Designing an antibody against a Lunatimonas lipocalin-like protein

A tyrosine on a loop, followed directly by a lysine, marked this site on a lipocalin-like domain-containing protein from Lunatimonas. The binder was an antibody Fv, numbered here sequentially along each chain. All structures and outcomes below are a model's predictions, plausible but untested by experiment.

Target: MLLFSVLVACGSDDTPAPTPTPQPKTPAEMIAKSWRVISVSKGGQPVNSTSFQIAFRSNNTYGFTTTEIPGFPSEGNWQHVSAGNIIRLDNGAVDLRVVGTITETSLVFEYTYPNYKMGDVVVRFTLGSP

Starting design: VH: EVQLVESGGGLVQPGGSLRLSCAASGYTLTDHDMNWVRQAPGKGLEWVGWINTGTGEGTYAADFKRRFTFSLDTSKSTAYLQMNSLRAEDTAVYYCAKENPKGLIYDDIFDVWGQGTLVTVSS VL: DIQLTQSPSSLSASVGDRVTITCSASQDISFALNWYQQKPGKAPKVLIYFANRLYSGVPSRFSGSGSGTDFTLTISSLQPEDFATYYCQQVKSSPVTFGQGTKVEIK

This is the structural model for those sequences.
């Protein structure tokens, strides 16, 4: 429950005592959950993601279940890098680019791998609250 | 059973032309892109290029771009490699190789190859 | 164009030996490297794709590792059917290129 208060420094008026405001969560704290996979696309085309699992844990480990995404990892360590809005896996072995704003209920990120026919292929994960 | 069979190789003089065929069976030709790879006797593998089997558009390594042309006859489940202005250094076994399925799956694997057809360019 | 350099160009080994073959790329290719086996008079067969994934039906004694510019194919215990030439292939960018090959022979 978020409580909001205003501290007024004018003398002896009847201003209520300030109510503590909870600290907003950091991006890392918002990322750290098991996400519901809404959709996955590869090069703009839908991918069957019904078996996919995407979890980031507060101890900075991750666990992913996916199929047929080249180089996409399954387990390791993660951190959020504010510059560029990146989820960095395994000390930079794989960087996921966050798209838009991270919220308690929404995370969108992209994984990119090279392809000789079309150049880089972008895999977009659209995630929602459990 | 998925199978690719190359044919049309043989002896040709320098400056000559030859058309190779790659007959595909056991799968739908337009569902899998196709690559051509050659191997000179005693040498390694050299990529010639690939054809988009849906559109018919070919992409060629620079050395072949003006001399070699890919085409398809989907009604015969067959791809073709037209080779013109042949040189002695074009002497090689020529392979066609299909990729794994197009679309949502990683498709950069040359998963089935034909047995090859030999082209010999000699006076 | 991306050059791939394999090492060694050839080696002699006995059945049961551990064999290691390296492939070095002239520029970063991420994980976009495949490995093929070719026996004399035969077409190549895929062993490993995307650096470290075992293709369906390939024996588990084969493994791949590496990323970026340096890659390794390992055969943990060489079998008689493994005497062949091995090629790495990059699929990062056009033109697709192969290493020059590594011939594995009976000692």
């Amino acid at each position: 429950m978020l409580l909001f208060s205003v501290l007024v420094a004018c003398g002896s008026d009847d201003t209520p005592a300030p109510t503590p405001t909870p600290q907003p969560k950091t991006p890392a704290e918002m990322i750290a959950k098991s996400w519901r996979v809404i959709s996955v696309s590869k090069g703009g085309q839908p991918v069957n993601s019904t078996s996919f699992q995407i979890a980031f844990r507060s101890n900075n480990t991750y666990g992913f279940t996916t199929t047929e995404i080249p180089g996409f990892p399954s387990e390791g360590n993660w951190q959020h890098v504010s510059a560029g809005n990146i989820i960095r896996l395994d000390n930079g072995a794989v960087d996921l680019r966050v798209v838009g704003t991270i919220t308690e209920t929404s995370l969108v990120f992209e994984y990119t791998y090279p392809n000789y026919k079309m150049g880089d292929v972008v895999v977009r994960f659209t995630l929602g609250s459990p | 059973e998925v199978q690719l069979v190359e044919s049309g190789g043989g002896l040709v003089q320098p400056g000559g032309s030859l058309r190779l065929s790659c007959a595909a069976s056991g799968y739908t030709l337009t569902d899998h892109d196709m690559n051509w790879v050659r191997q000179a006797p005693g040498k390694g593998l050299e990529w010639v290029g690939w054809i988009n089997t849906g559109t018919g558009e070919g992409t060629y390594a620079a050395d072949f771009k003006r001399r070699f042309t890919f085409s398809l006859d989907t009604s015969k489940s067959t791809a073709y490699l037209q080779m013109n202005s042949l040189r002695a250094e074009d002497t090689a076994v020529y392979y066609c190789a299909k990729e794994n399925p197009k679309g949502l799956i990683y498709d950069d694997i040359f998963d089935v190859w034909g047995q090859g057809t030999l082209v010999t360019v000699s006076s | 164009d991306i050059q791939l350099t394999q090492s060694p160009s050839s080696l002699s080994a006995s059945v049961g030996d551990r064999v290691t073959i390296t492939c070095s790329a002239s520029q970063d290719i991420s994980f976009a490297l495949n490995w093929y086996q070719q026996k004399p008079g035969k077409a190549p067969k895929v062993l490993i794709y995307f650096a470290n994934r075992l293709y369906s039906g390939v024996p588990s004694r084969f493994s791949g590792s590496g990323s970026g510019t340096d890659f390794t194919l390992t055969i943990s215990s060489l079998q008689p059917e493994d005497f062949a030439t091995y090629y790495c292939q990059q699929v990062k960018s056009s033109p697709v290129t192969f290493g020059q090959g590594t011939k594995v022979e009976i000692k």

At the start, both antibody chains surrounded that tyrosine, target Y116, while heavy-chain D33, E99 and D107 formed salt bridges with target K117. Heavy-chain CDR-H3 also reached target K42, V47, E68 and P70.

1. The bottom line on heavy-chain E99→V was improved predicted binding. This CDR-H3 glutamate had hydrogen-bonded to target Y116 and paired with K117, whereas valine only grazed them. Elsewhere, heavy-chain W47 met target Y116, heavy-chain D107 paired with target K42, and light-chain Y49 reached target E68, though contacts from heavy-chain I105 and light-chain S30 lapsed. Burying a carboxylate near other acids may have cost more than its bonds repaid. This variant became the current lead.

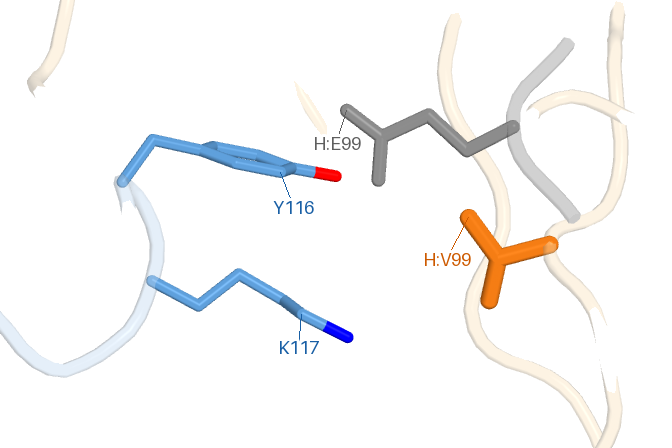
Heavy-chain E99→V beside target Y116 and K117, with the old side chain gray, the new one orange and target residues blue. In every panel, a dashed line is a polar contact in that particular model; the text counts only contacts that most of the models share.

2. Under the heavy-chain Y106→L variant, interaction with the target was predicted to be essentially unaffected. The CDR-H3 tyrosine had rested on target P70; leucine lay against E68 instead, and heavy-chain D108 lost its packing with target Y116. An aromatic ring seemed dispensable here, but the current lead stood.

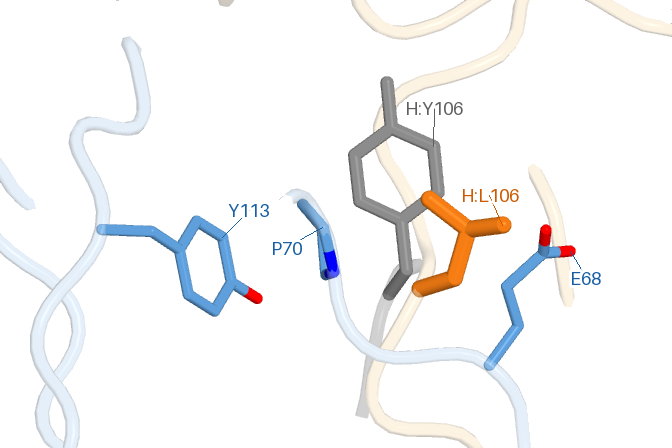
Heavy-chain Y106→L with target E68, P70 and Y113.

3. The heavy-chain D33→W variant's modelled affinity was far lower than that of the current lead. The CDR-H1 aspartate had formed a salt bridge with target K117, and with tryptophan the complex could not be placed reliably. Lost charge, added bulk or both could have been responsible. Aspartate stayed.

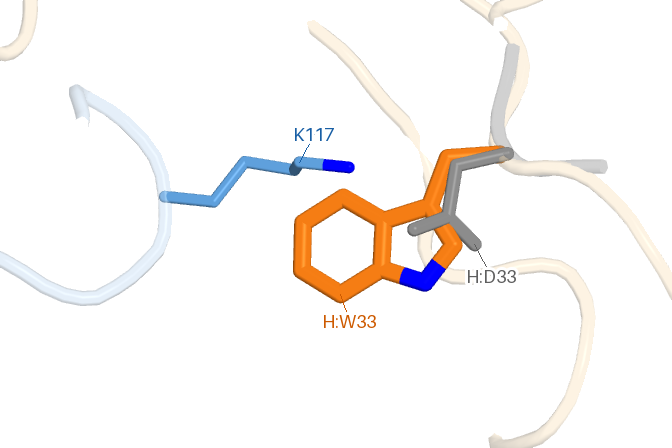
Heavy-chain D33→W near target K117, with the variant laid onto the earlier design's pose.

4. Light-chain F50→L was likely neutral for predicted binding. In CDR-L2, phenylalanine had lain against target P70, and leucine touched both P70 and E68. Either nonpolar side chain could apparently cover this loop surface, and phenylalanine was retained.

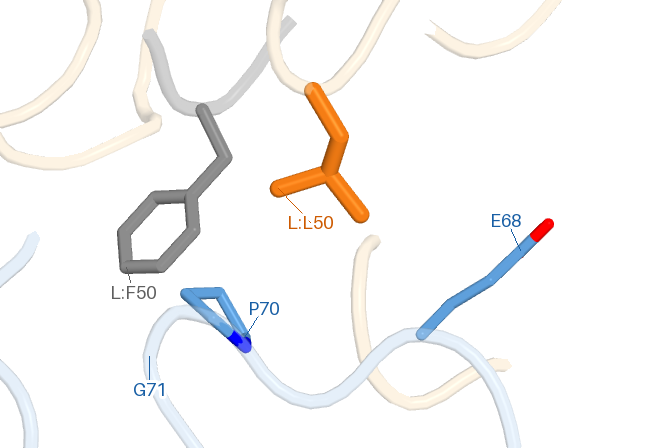
Light-chain F50→L with target E68, P70 and G71.

5. For light-chain S94→I and V96→F together, the bottom line was far poorer predicted binding. In CDR-L3, serine had brushed target Y116 and valine had packed against it. The variant yielded no trustworthy pose. Larger side chains may have crowded the tyrosine, but this pairing could not assign blame to either change. Both were dropped.

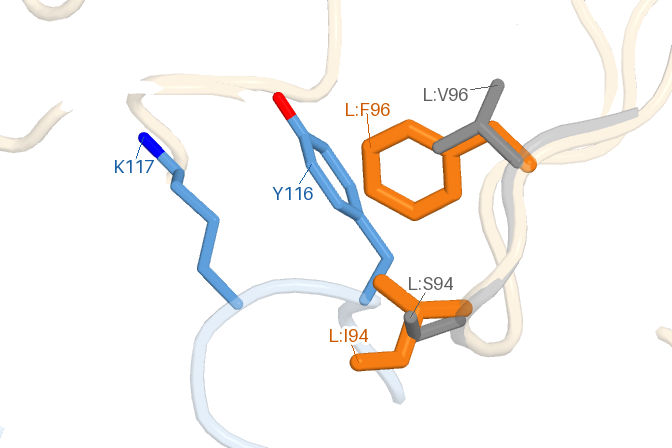
Light-chain S94→I and V96→F near target Y116 and K117, with the variant laid onto the earlier design's pose.

6. With heavy-chain L29→F, the modelled interaction was favoured. Neither residue at this CDR-H1 position made lasting contact with the target. Elsewhere, light-chain S30 gained a hydrogen bond to the backbone of target G71, and light-chain F50 reached target I69. Local contacts did not explain the result, although phenylalanine often anchors CDR-H1 in the domain's core. The change entered the current lead.

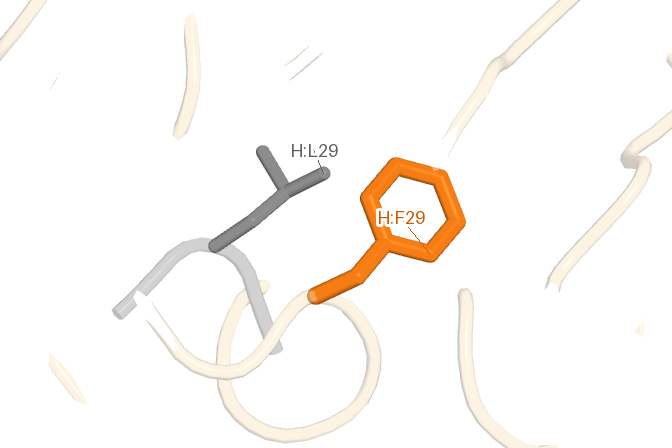
Heavy-chain L29→F, with no target residue close enough to be drawn.

7. The heavy-chain G103→N variant seemingly had higher computed affinity than the current lead. Glycine in CDR-H3 had only skimmed target P46, V47 and N48; asparagine formed a backbone-to-backbone hydrogen bond with N48. Light-chain V91 gained a backbone hydrogen bond to target N115, while heavy-chain D108 lost a salt bridge with target K117. Since the N48 bond used the main chain, asparagine perhaps helped by settling the loop's shape. It was carried forward.

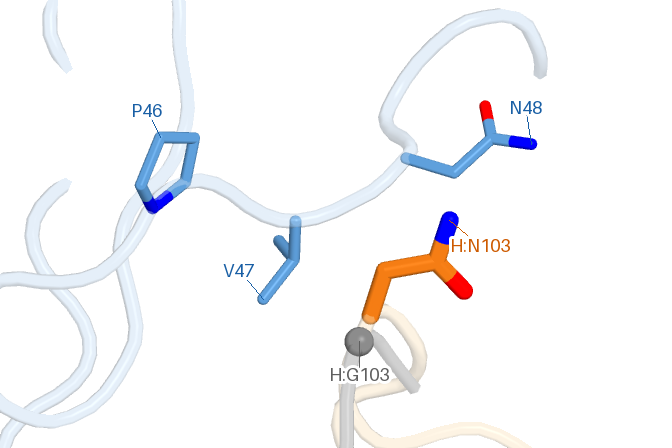
Heavy-chain G103→N beside target P46, V47 and N48.

8. Heavy-chain Y106→R was predicted to be detrimental to binding. Tyrosine had by then covered target E68 and P70, but arginine lay against G71 and Y113, and the pose shifted. Heavy-chain I105 gave up its backbone bond to target K42 and its packing with V47 and Y113, instead touching Y111 and bonding through its backbone to Y113. Heavy-chain N35 gained a hydrogen bond to target Y116. Given that leucine was tolerated, position 106 seemed to suit an uncharged, hydrophobic side chain. Tyrosine remained.

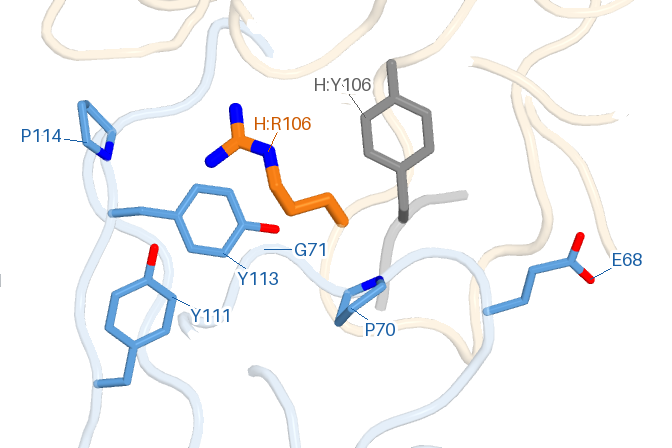
Heavy-chain Y106→R with target E68, P70, G71, Y111, Y113 and P114.

9. Heavy-chain F110→I came down to poorer predicted binding. Phenylalanine, at the base of CDR-H3, had been in marginal contact with target Y116, and isoleucine had no consistent target contact. So small a loss explained little; the ring may have supported the loop or the junction between the chains. The change was not kept.

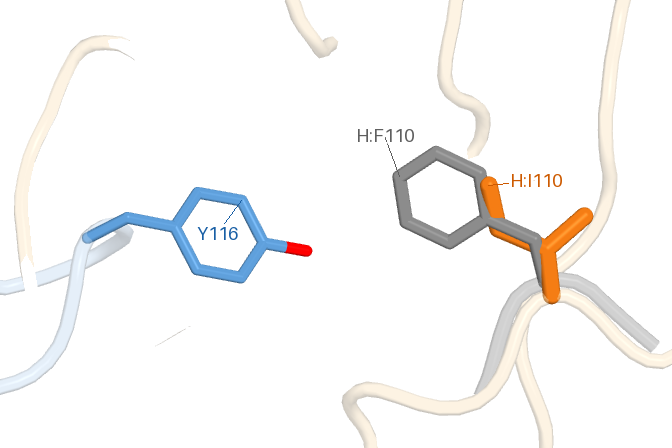
Heavy-chain F110→I near target Y116.

10. Under the variant combining heavy-chain L104→I and light-chain S94→N, interaction was predicted to be favoured. In CDR-H3, leucine's backbone hydrogen bond to target K42 gave way to a glancing contact. In CDR-L3, serine had by then been nestled against target Y116, which asparagine scarcely reached. These looser contacts did not account for the gain, and neither change could be credited alone. Both joined the current lead.

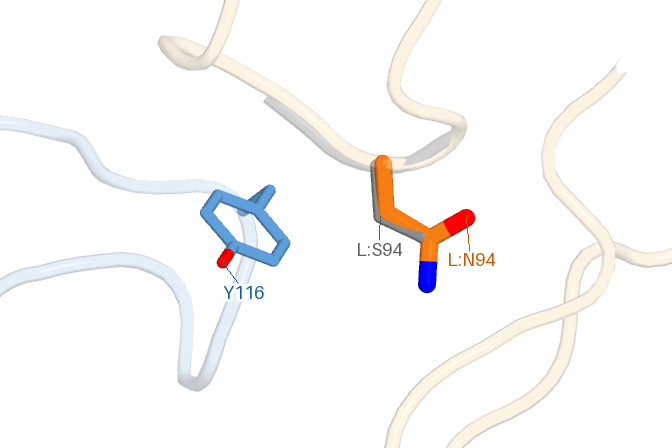
Light-chain S94→N beside target Y116.

11. The light-chain K92→R variant's computed affinity appeared about the same as the current lead's. Both residues at this CDR-L3 position leaned on target P114 and made backbone-to-backbone hydrogen bonds with N115 and Y116, which need no particular side chain. Heavy-chain I104 picked up the backbone bond to target K42 without evident benefit. Lysine was kept.

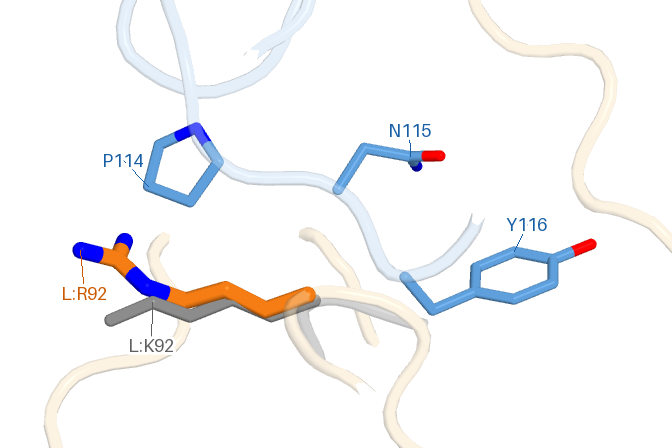
Light-chain K92→R with target P114, N115 and Y116.

12. Light-chain V96→I was likely to be strongly detrimental to modelled binding. Isoleucine pressed against target Y116 just as valine had, but heavy-chain D107 lost its backbone hydrogen bond to target K117, while heavy-chain I104 gained one to target K42. One extra methylene may have overfilled the space beside the tyrosine, a reading consistent with the phenylalanine in variant 5. Valine stayed.

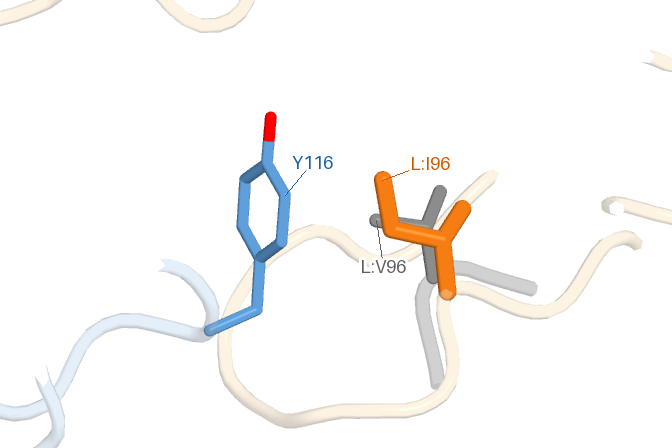
Light-chain V96→I beside target Y116.

13. The bottom line on heavy-chain I105→V was little difference in predicted binding. This CDR-H3 isoleucine had sat among target V47, F52, I69, Y113 and V123, with its backbone bonded to K42. Valine preserved all but the F52 and V123 contacts, suggesting that those added little. The current lead kept isoleucine.

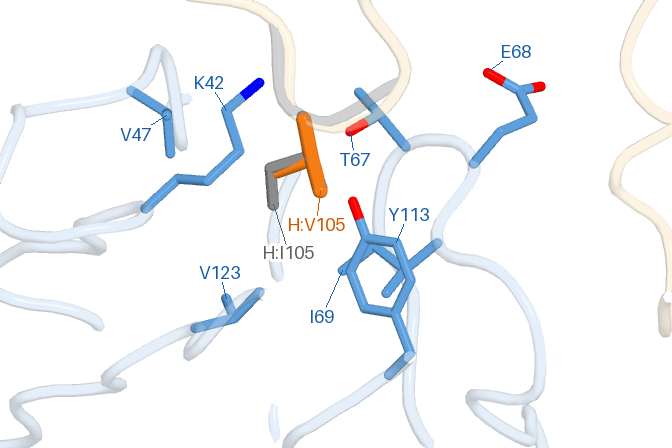
Heavy-chain I105→V among target K42, V47, T67, E68, I69, Y113 and V123.

14. With heavy-chain D107→Q, the computed interaction was heavily disfavoured. The CDR-H3 aspartate had formed salt bridges with target K42 and K117, plus a backbone hydrogen bond to K117. Glutamine merely rested against target Y113. Light-chain V91 also lost its bond to target N115, though heavy-chain I104 bonded to target K42. A longer, neutral amide presumably could not hold the lysines together. The change was rejected.

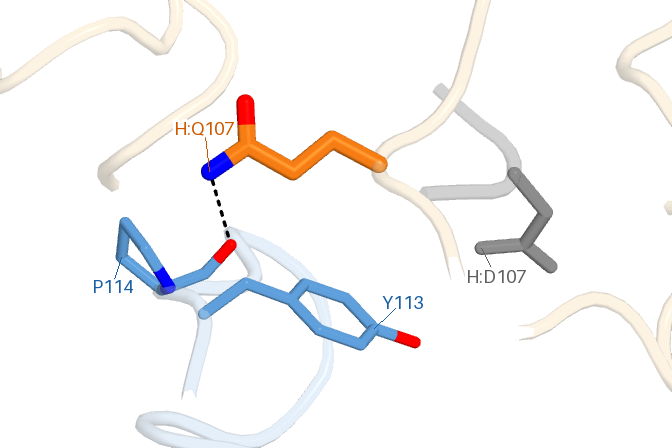
Heavy-chain D107→Q with target Y113 and P114, with the old binder laid onto the new pose.

The best design was variant 10, carrying heavy-chain L29→F, E99→V, G103→N and L104→I with light-chain S94→N. Its interface was modelled confidently, and its predicted binding was far better than the starting design's.

Final design: VH: EVQLVESGGGLVQPGGSLRLSCAASGYTFTDHDMNWVRQAPGKGLEWVGWINTGTGEGTYAADFKRRFTFSLDTSKSTAYLQMNSLRAEDTAVYYCAKVNPKNIIYDDIFDVWGQGTLVTVSS VL: DIQLTQSPSSLSASVGDRVTITCSASQDISFALNWYQQKPGKAPKVLIYFANRLYSGVPSRFSGSGSGTDFTLTISSLQPEDFATYYCQQVKSNPVTFGQGTKVEIK

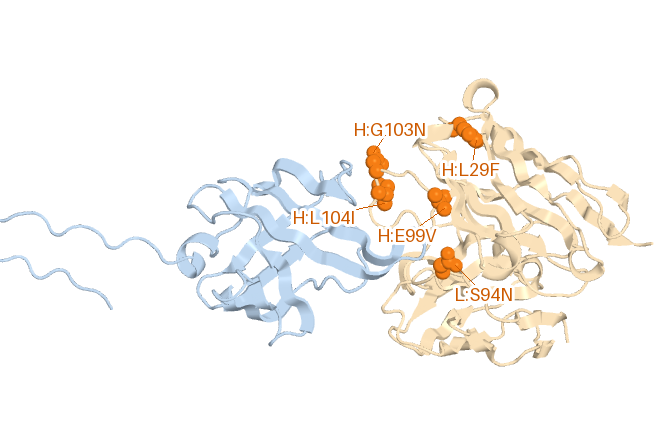
The final complex, with the target pale blue, the binder pale orange and side chains that differ from the start as orange spheres.

For this target, the predictions favoured a snug enclosure for Y116, built from heavy-chain W47, W50 and D108 and light-chain V91 and V96, with nothing larger than valine at light-chain 96. They favoured aspartates at heavy-chain 33 and 107 for target K117, the latter also serving K42, but valine over glutamate at heavy-chain 99.

The target's nonpolar patch around V47, I69 and Y113 suited isoleucine or valine at heavy-chain 105. Its E68–P70 stretch accepted an aromatic residue or leucine at heavy-chain 106 and light-chain 50, with light-chain R53 pairing with E68. Backbone hydrogen bonds from heavy-chain N103 and I105 and light-chain V91 and K92 completed the interface, and phenylalanine was preferred at heavy-chain 29 and 110, probably as support. The predictions argued against crowding target Y116, removing the key acids facing its lysines, or placing arginine at heavy-chain 106.